# Reading a nanobody interface, edit by edit

The starting design is a 115-residue nanobody that sits against a helix and neighboring loops of a luciferase-like domain-containing protein from Actinomycetota.

Target: MTRLLLSVGIMLPGSLPADTAINIAAMTGRLGFAAAYLTEVPSQDQLERLVHAAAPAQVLVPPPSGATGVVWVNNPVTVAAARAEMDAEGVERPLRVCVPISIGRTMSEAEARAALEPRFEGDRHPRHVGIFGTFEQAQDQVLALARAGADELLLEVPLERDVADVLAQIRALVVGATPQLVDAPLANGRTAPPQTVFYSPTHSR

Starting design: QLQLVESGGGLVQAGGSMRLSCAASRNIIKYEMGWHRQAPGKQRELVAKIDGTTPYYADSVKGRFTISRDNTKNTVYLQMNSLKVEDTAVYYCAAFIKYIDQEYWGQGTQVTVSS

Predicted complex (target, then binder):
């Protein structure tokens, strides 16, 4: 049996109200996700509150340069190509894959959640947009991304309603239940209390 | 990791010309290469980039600046003609691979255009 290390975190859009972001960050930590990733840099006060609330999950923010090292795909072939390219470049940072997710106990539930989410709007089938379907189908998709070389998976979760229930389902019934997967802390491997993780700019000054 | 080193900056009178060079530590054929600049108190802005053989220029420099690349020398150039005081900035060489969201930056070279 080959065990695959994968860190799984949650994307927090900058559009969230401040107290809502705090509550979701707290759920992220309590449920055992590795990280909360902020799509925008918040005020220093808000960042400190988020870091405290997210414990033991880490908080990630975009670097000032704009290059996050995040690959936006749901396709294992594209993930494998990115892994190969990073290896050829000698890039030692983890391969971070960002992907939307819509899941349910049944296909109908997954479809209903996808229909309410802007990231799944359009004429493409949800299965071609992100991780989609029943819990077992989502497990297979997560494992395929890990096998392809993803080190970190950042999930765009529908956050408008049932957030606590959705996050708990993802954590317990998708991530925690995926065979051969070892759900791990972020690749810089901390056993210490949660801390702010920032992508520093290069020494461009 | 790819290293980029700019050279050729300095002081020049308005209306003059200057050529910047960017030496890369390895082959650059697969990168989108570019020049950015940052004037005091302003945000860094794209000046020019080249993807394969296709150049792109900011409107403020179009017709005056020319980007070129020599893949055999692992070097990118920015030829700057008809310089204006407004062109005064630190100029940075950049390389980008969008596919893995990877960018590399040089440390920059100062260009000062005096009236």
């Amino acid at each position: 049996m080959t065990r695959l290390l994968l860190s799984v975190g949650i994307m927090l859009p900058g559009s969230l109200p401040a107290d809502t972001a705090i509550n979701i960050a707290a759920m992220t930590g309590r449920l055992g996700f590795a990280a909360a990733y902020l799509t925008e840099v918040p005020s220093q006060d808000q960042l400190e509150r988020l870091v405290h609330a997210a414990a033991p999950a880490q908080v990630l923010v975009p670097p000032p340069s704009g290059a996050t090292g995040v690959v936006w795909v749901n396709n294992p072939v594209t993930v494998a190509a990115a892994r190969a390219e990073m290896d050829a470049e000698g890039v030692e940072r983890p391969l971070r894959v960002c992907v939307p997710i819509s899941i349910g106990r049944t296909m109908s539930e997954a479809e209903a959640r996808a229909a309410l989410e802007p990231r799944f709007e359009g004429d493409r089938h949800p299965r071609h947009v992100g991780i989609f379907g029943t819990f077992e189908q989502a497990q297979d998709q997560v494992l395929a991304l890990a096998r392809a070389g993803a080190d970190e998976l950042l999930l765009e979760v529908p956050l408008e309603r049932d957030v606590a229930d959705v996050l708990a389902q993802i954590r317990a019934l998708v991530v925690g239940a995926t065979p051969q997967l070892v759900d791990a802390p972020l690749a810089n491997g901390r056993t210490a209390p949660p801390q702010t993780v920032f992508y520093s700019p290069t020494h461009s000054r | 990791q790819l290293q980029l080193v700019e050279s050729g900056g300095g002081l020049v009178q308005a209306g003059g010309s200057m050529r910047l060079s960017c030496a890369a530590s390895r082959n650059i054929i697969k990168y989108e290469m570019g020049w950015h600049r940052q004037a005091p108190g302003k945000q860094r802005e794209l000046v020019a980039k080249i993807d394969g053989t296709t150049p792109y220029y900011a409107d403020s420099v179009k017709g005056r600046f020319t980007i070129s690349r020599d893949n055999t020398k692992n070097t990118v150039y920015l030829q700057m003609n008809s310089l204006k005081v407004e062109d005064t900035a630190v100029y940075y060489c950049a390389a980008f691979i969008k596919y893995i969201d990877q960018e590399y930056w040089g440390q920059g070279t100062q260009v000062t255009v005096s009236s």

Nothing here is measured: structures and binding outcomes alike are computed. Numbering is sequential along each chain and follows no antibody scheme.

From the binder's CDR1 loop, Arg26 and Lys30 form salt bridges to target Glu89, and Lys30 also reaches target Glu85. In CDR3, Ile97, Tyr99 and Ile100 lie against the helix, while Asp101, Gln102 and Glu103 meet the target's loops. Each step edits the parent, meaning the best binder so far.

## Step 1: I100L

What is the predicted effect of I100L on binding?

Result: Negative, strongly so. Binder Ile100 nestles against target Ala82, Glu85 and Met86, its backbone hydrogen-bonded to Arg93. Leucine is similarly hydrophobic but branches differently, and the variant has no reliable placement, suggesting that shape matters.

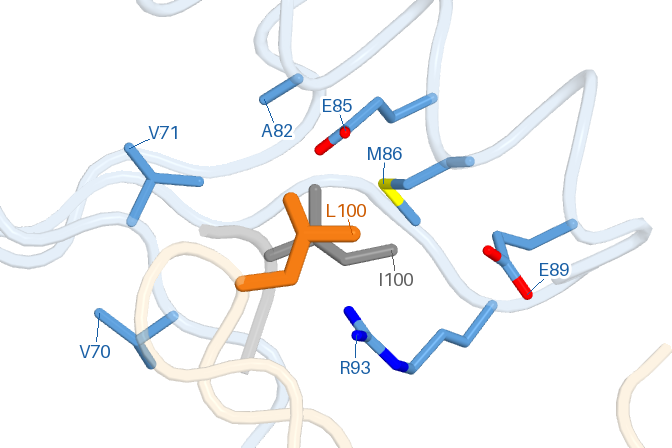
I100L near target Ala82, Glu85 and Met86, with the old side chain gray, the new one orange and target residues blue. Dashes in these pictures mark polar contacts in a single prediction; the text goes by what most predictions agree on, which may be fewer bonds.

## Step 2: I100L+Y104S

Does I100L+Y104S hurt modelled binding?

Result: Yes, badly. In the parent, binder Tyr104 hydrogen-bonds to target Glu89. This variant cannot be placed with confidence, but I100L alone already does that, so serine's share is unknown.

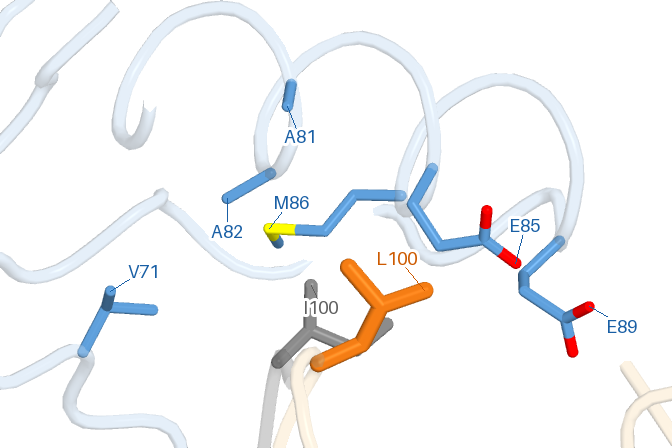
I100L overlaid on the parent's pose, near target Ala82, Glu85 and Met86.

## Step 3: R26F+Y99R

Would R26F+Y99R outcompete the parent?

Result: No, it is predicted to lose heavily. The binder gives up the arginine that pairs with target Glu89 and the ring lying on target Ala81, Ala82 and Glu85. No dependable pose emerges, and either edit could be responsible.

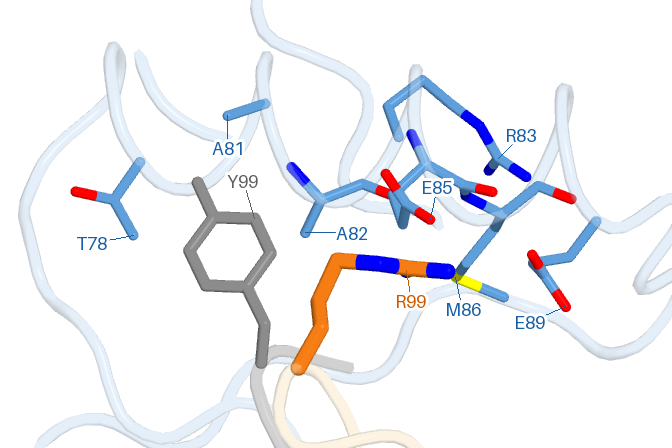
Y99R overlaid on the parent's pose, near target Ala81, Ala82 and Glu85.

## Step 4: F96Y

Is F96Y likely to gain or lose affinity?

Result: It is predicted to gain, and becomes the parent. Binder Phe96 has no steady target contact, and tyrosine, with its added hydroxyl, only grazes target Ala67. So little contact hardly explains the gain.

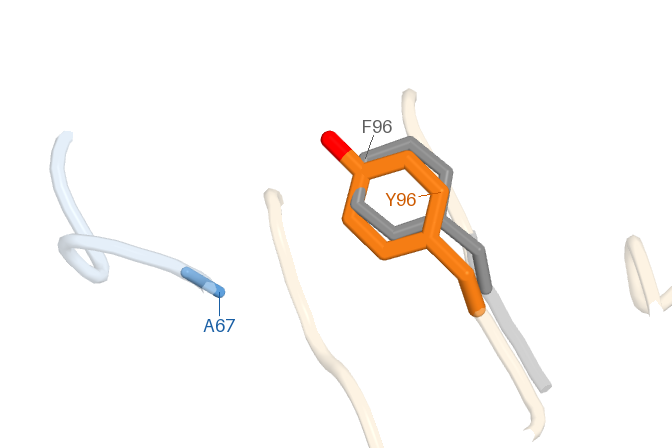
F96Y beside target Ala67.

## Step 5: Y56N+E103Y

What is the computed effect of Y56N+E103Y on binding?

Result: Negative. Binder position 56 makes no steady contact either way. Binder Tyr103 still lies against target Gly66 and Ala67 but lacks glutamate's hydrogen bond to the Ala67 backbone. Binder Tyr99 also loses its bond to the backbone of target Thr78. These losses may contribute, though neither edit is isolated.

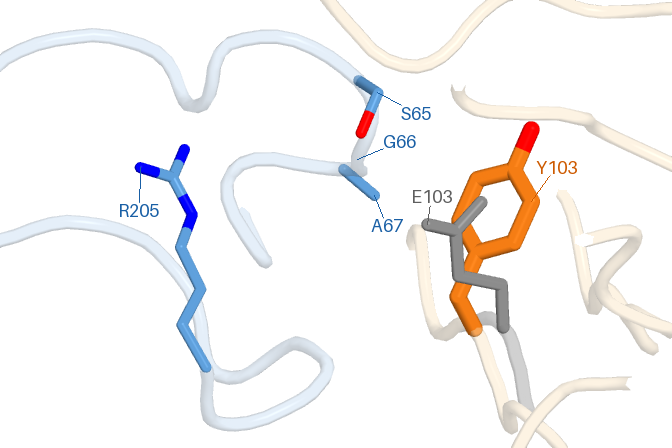
E103Y beside target Gly66 and Ala67.

## Step 6: I100R

Does I100R hurt predicted binding?

Result: Yes, severely. The variant finds no convincing position on the target. A long, charged arginine probably suits the spot beside target Ala82 and Met86 less well than compact isoleucine.

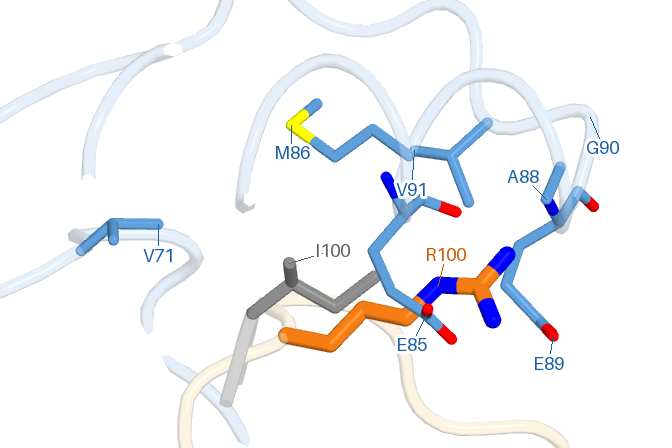
I100R overlaid on the parent's pose, near target Glu85, Met86 and Glu89.

## Step 7: Y99K

Would Y99K outcompete the parent?

Result: Plausibly yes, by prediction, and it becomes the parent. Binder Tyr99 touches target Ala81 and Ala82 and hydrogen-bonds to the Thr78 backbone, whereas lysine rests against target Glu85. A positive charge near that acid may help, although no salt bridge appears.

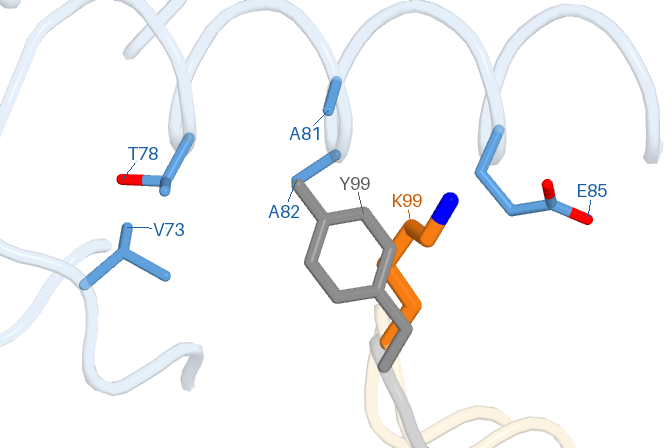
Y99K near target Thr78, Ala81, Ala82 and Glu85.

## Step 8: I100Q

Should we expect I100Q to gain or lose affinity?

Result: A large loss is expected. Binder Ile100 here touches target Ala82, Glu85, Met86 and Glu89, while the variant's placement is uncertain. Polar glutamine presumably cannot reproduce that hydrophobic fit.

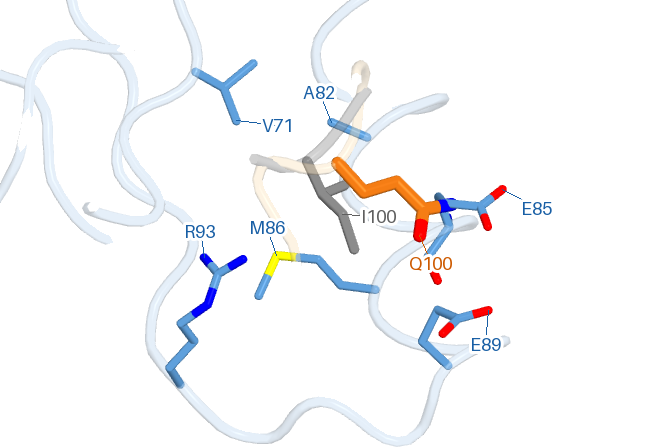
I100Q overlaid on the parent's pose, near target Ala82, Glu85, Met86 and Glu89.

## Step 9: E103G

What is the modelled effect of E103G?

Result: Negative, by a wide margin. Binder Glu103 lies against target Gly66 and Ala67 and hydrogen-bonds to the latter's backbone. Glycine scarcely reaches Ala67, and the binder shifts, bringing its Tyr96 against that residue. Both lost contacts and a floppier loop could contribute.

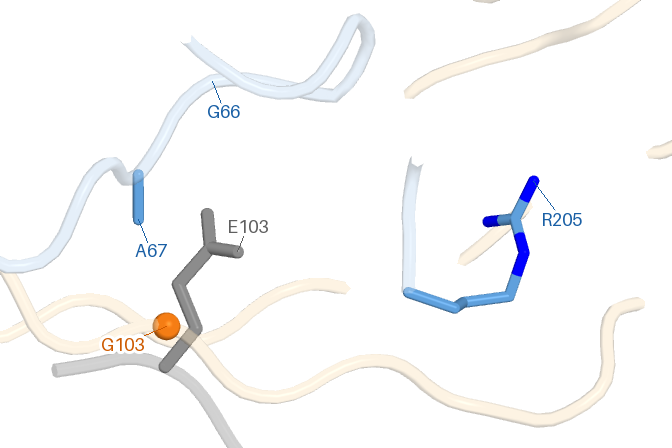
E103G near target Gly66, Ala67 and Arg205.

## Step 10: K99D+E103M

Does K99D+E103M hurt computed binding?

Result: Yes, it does. The binder shifts, and its position 99 trades target Glu85 for faint contact with Val71 and Ala82. Binder Met103 only brushes target Ala67, without the hydrogen bond. That loss, or repulsion between aspartate and the acidic helix, might be the cause.

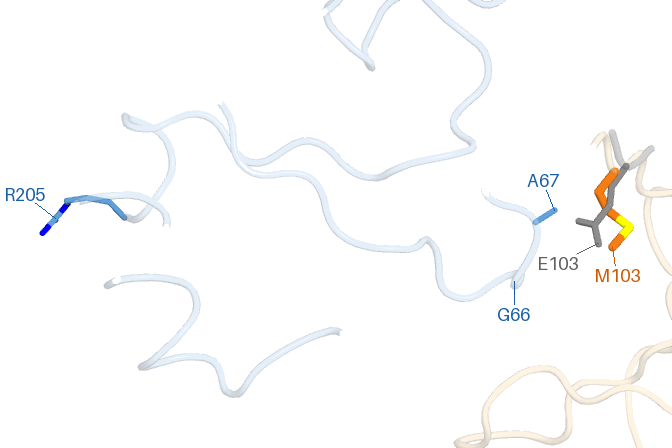
E103M near target Gly66, Ala67 and Arg205.

## Step 11: I100L

Would I100L, now alongside F96Y+Y99K, outcompete the parent?

Result: No, it is predicted to fall far behind. Leucine keeps contact with target Ala82, Glu85 and Met86, and the backbone bond to Arg93, but loses Glu89. The pose moves, and binder Lys99 leaves target Glu85. Isoleucine's shape may help seat the whole loop.

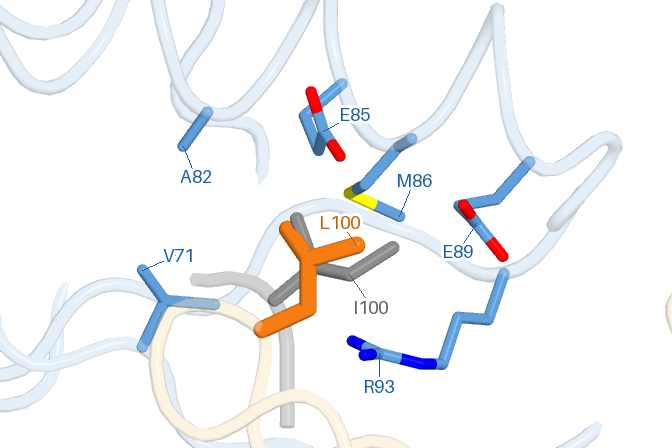
I100L near target Ala82, Glu85, Met86 and Arg93.

## Step 12: Y96Q

Is Y96Q likely to gain or lose affinity?

Result: It is predicted to lose a great deal. Neither this parent's Tyr96 nor glutamine touches the target steadily, so direct contacts offer no explanation. The binder shifts, hinting that an aromatic ring here supports CDR3's conformation.

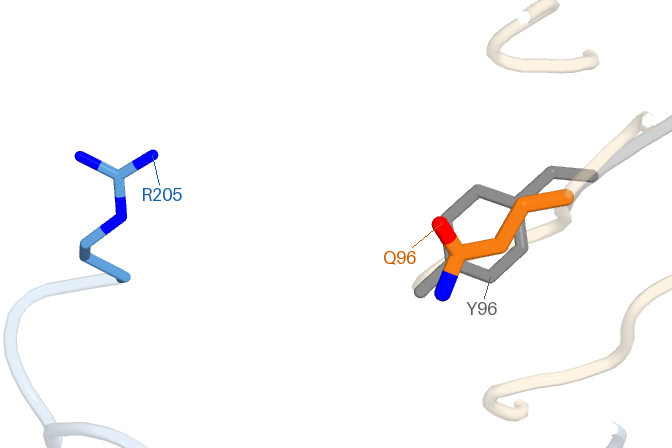
Y96Q with target Arg205.

## Step 13: K99L+Y104F

What is the predicted effect of K99L+Y104F on binding?

Result: Positive, and both edits pass into the parent. Binder Leu99 covers target Ala81 and Ala82 as well as the Glu85 that lysine touches. Binder Phe104 exchanges tyrosine's hydrogen bond to target Glu89 for packing against Glu89 and Val91. Added nonpolar contact plausibly helps, but the credit belongs to the pair.

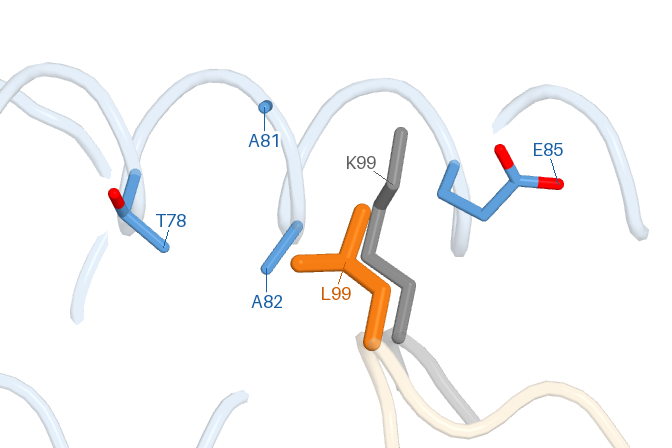
K99L near target Ala81, Ala82 and Glu85.

## Step 14: Q102I+F104K

Does Q102I+F104K hurt modelled binding?

Result: Yes, greatly. Binder Ile102 touches target Val91 and Arg93 but lacks glutamine's hydrogen bond to Arg93. Binder Lys104 replaces the ring's packing with a salt bridge to target Glu89, while binder Lys30 and Tyr31 lose hold of that glutamate. New contacts from binder Gln1 and Leu2 to target Glu89, and from binder Arg26 to target Glu85, apparently cannot compensate.

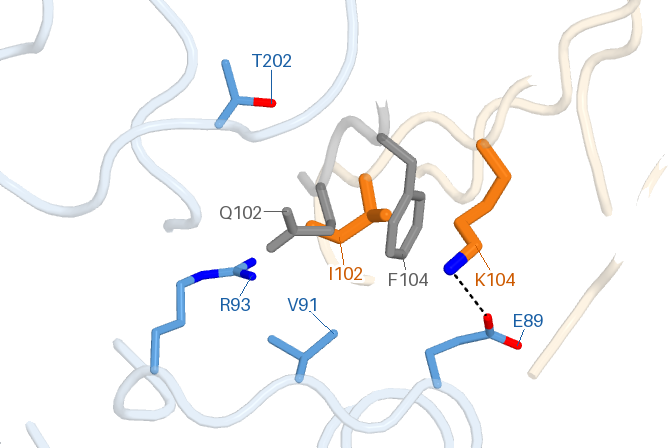
Q102I+F104K near target Glu89, Val91 and Arg93.

## Step 15: D101Y

Would D101Y outcompete the parent?

Result: No, it is expected to lose by far. Binder Asp101 fits against target Ala67 and Gly69 and hydrogen-bonds to Thr68 and Gly69. Tyrosine, probably too bulky for that fit, touches target Val70 and His203 instead. Binder Leu99 also loses target Glu85, and binder Phe104 loses target Val91.

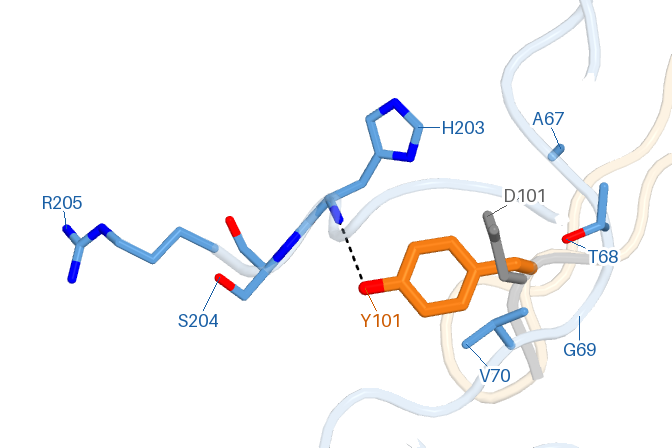
D101Y near target Thr68, Gly69, Val70 and His203.

## Step 16: Y31R+I100K

Should we expect Y31R+I100K to gain or lose affinity?

Result: The prediction is a steep loss. The edits replace binder Tyr31, which touches and hydrogen-bonds to target Glu89, and the isoleucine against the helix. No trustworthy pose remains. Earlier steps cast suspicion on I100K, but the two effects cannot be separated.

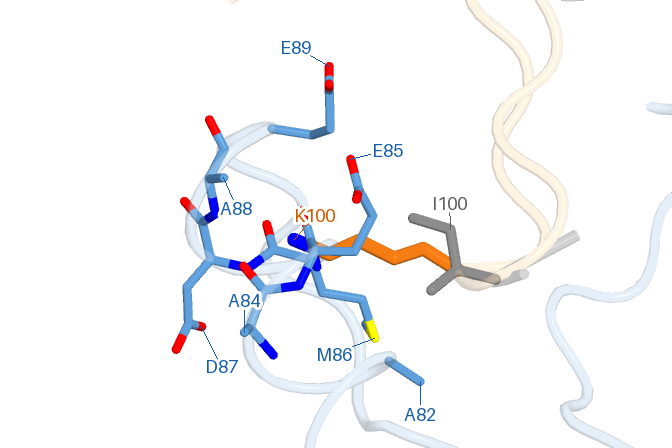
I100K overlaid on the parent's pose, near target Ala82, Glu85, Met86 and Glu89.

## The final design and what the target wants

The best design in the series carries F96Y+Y99L+Y104F relative to the start. It ranks far above the start in predicted binding, with moderate confidence in its modelled interface.

Final design: QLQLVESGGGLVQAGGSMRLSCAASRNIIKYEMGWHRQAPGKQRELVAKIDGTTPYYADSVKGRFTISRDNTKNTVYLQMNSLKVEDTAVYYCAAYIKLIDQEFWGQGTQVTVSS

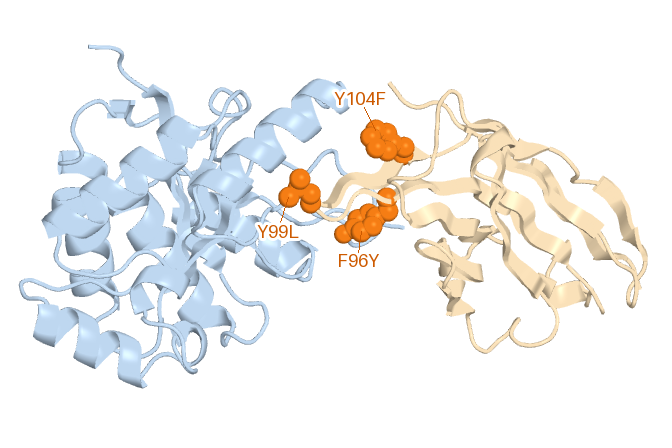
The whole final complex, with the target pale blue, the binder pale orange and side chains that differ from the start as orange spheres.

Against the target helix, the predictions favor isoleucine at binder position 100, where even leucine fares far worse. They also favor binder Leu99 and Phe104 together, laying nonpolar surface over target Ala81, Ala82 and Val91. The best design retains binder Arg26, Lys30 and Tyr31 as positive or hydrogen-bonding partners for target Glu89, though none is tested alone.

Along the target loops, the predictions favor hydrogen-bonding side chains: binder Asp101, Glu103 and, less certainly, Gln102. At binder position 96 they favor an aromatic ring, tyrosine over phenylalanine, despite little direct contact.

The changes to avoid in the binder, by these predictions, are replacing Ile100, putting a bulky ring at 101, stripping the side chain from 103, removing the ring at 96, and pairing Ile102 with Lys104.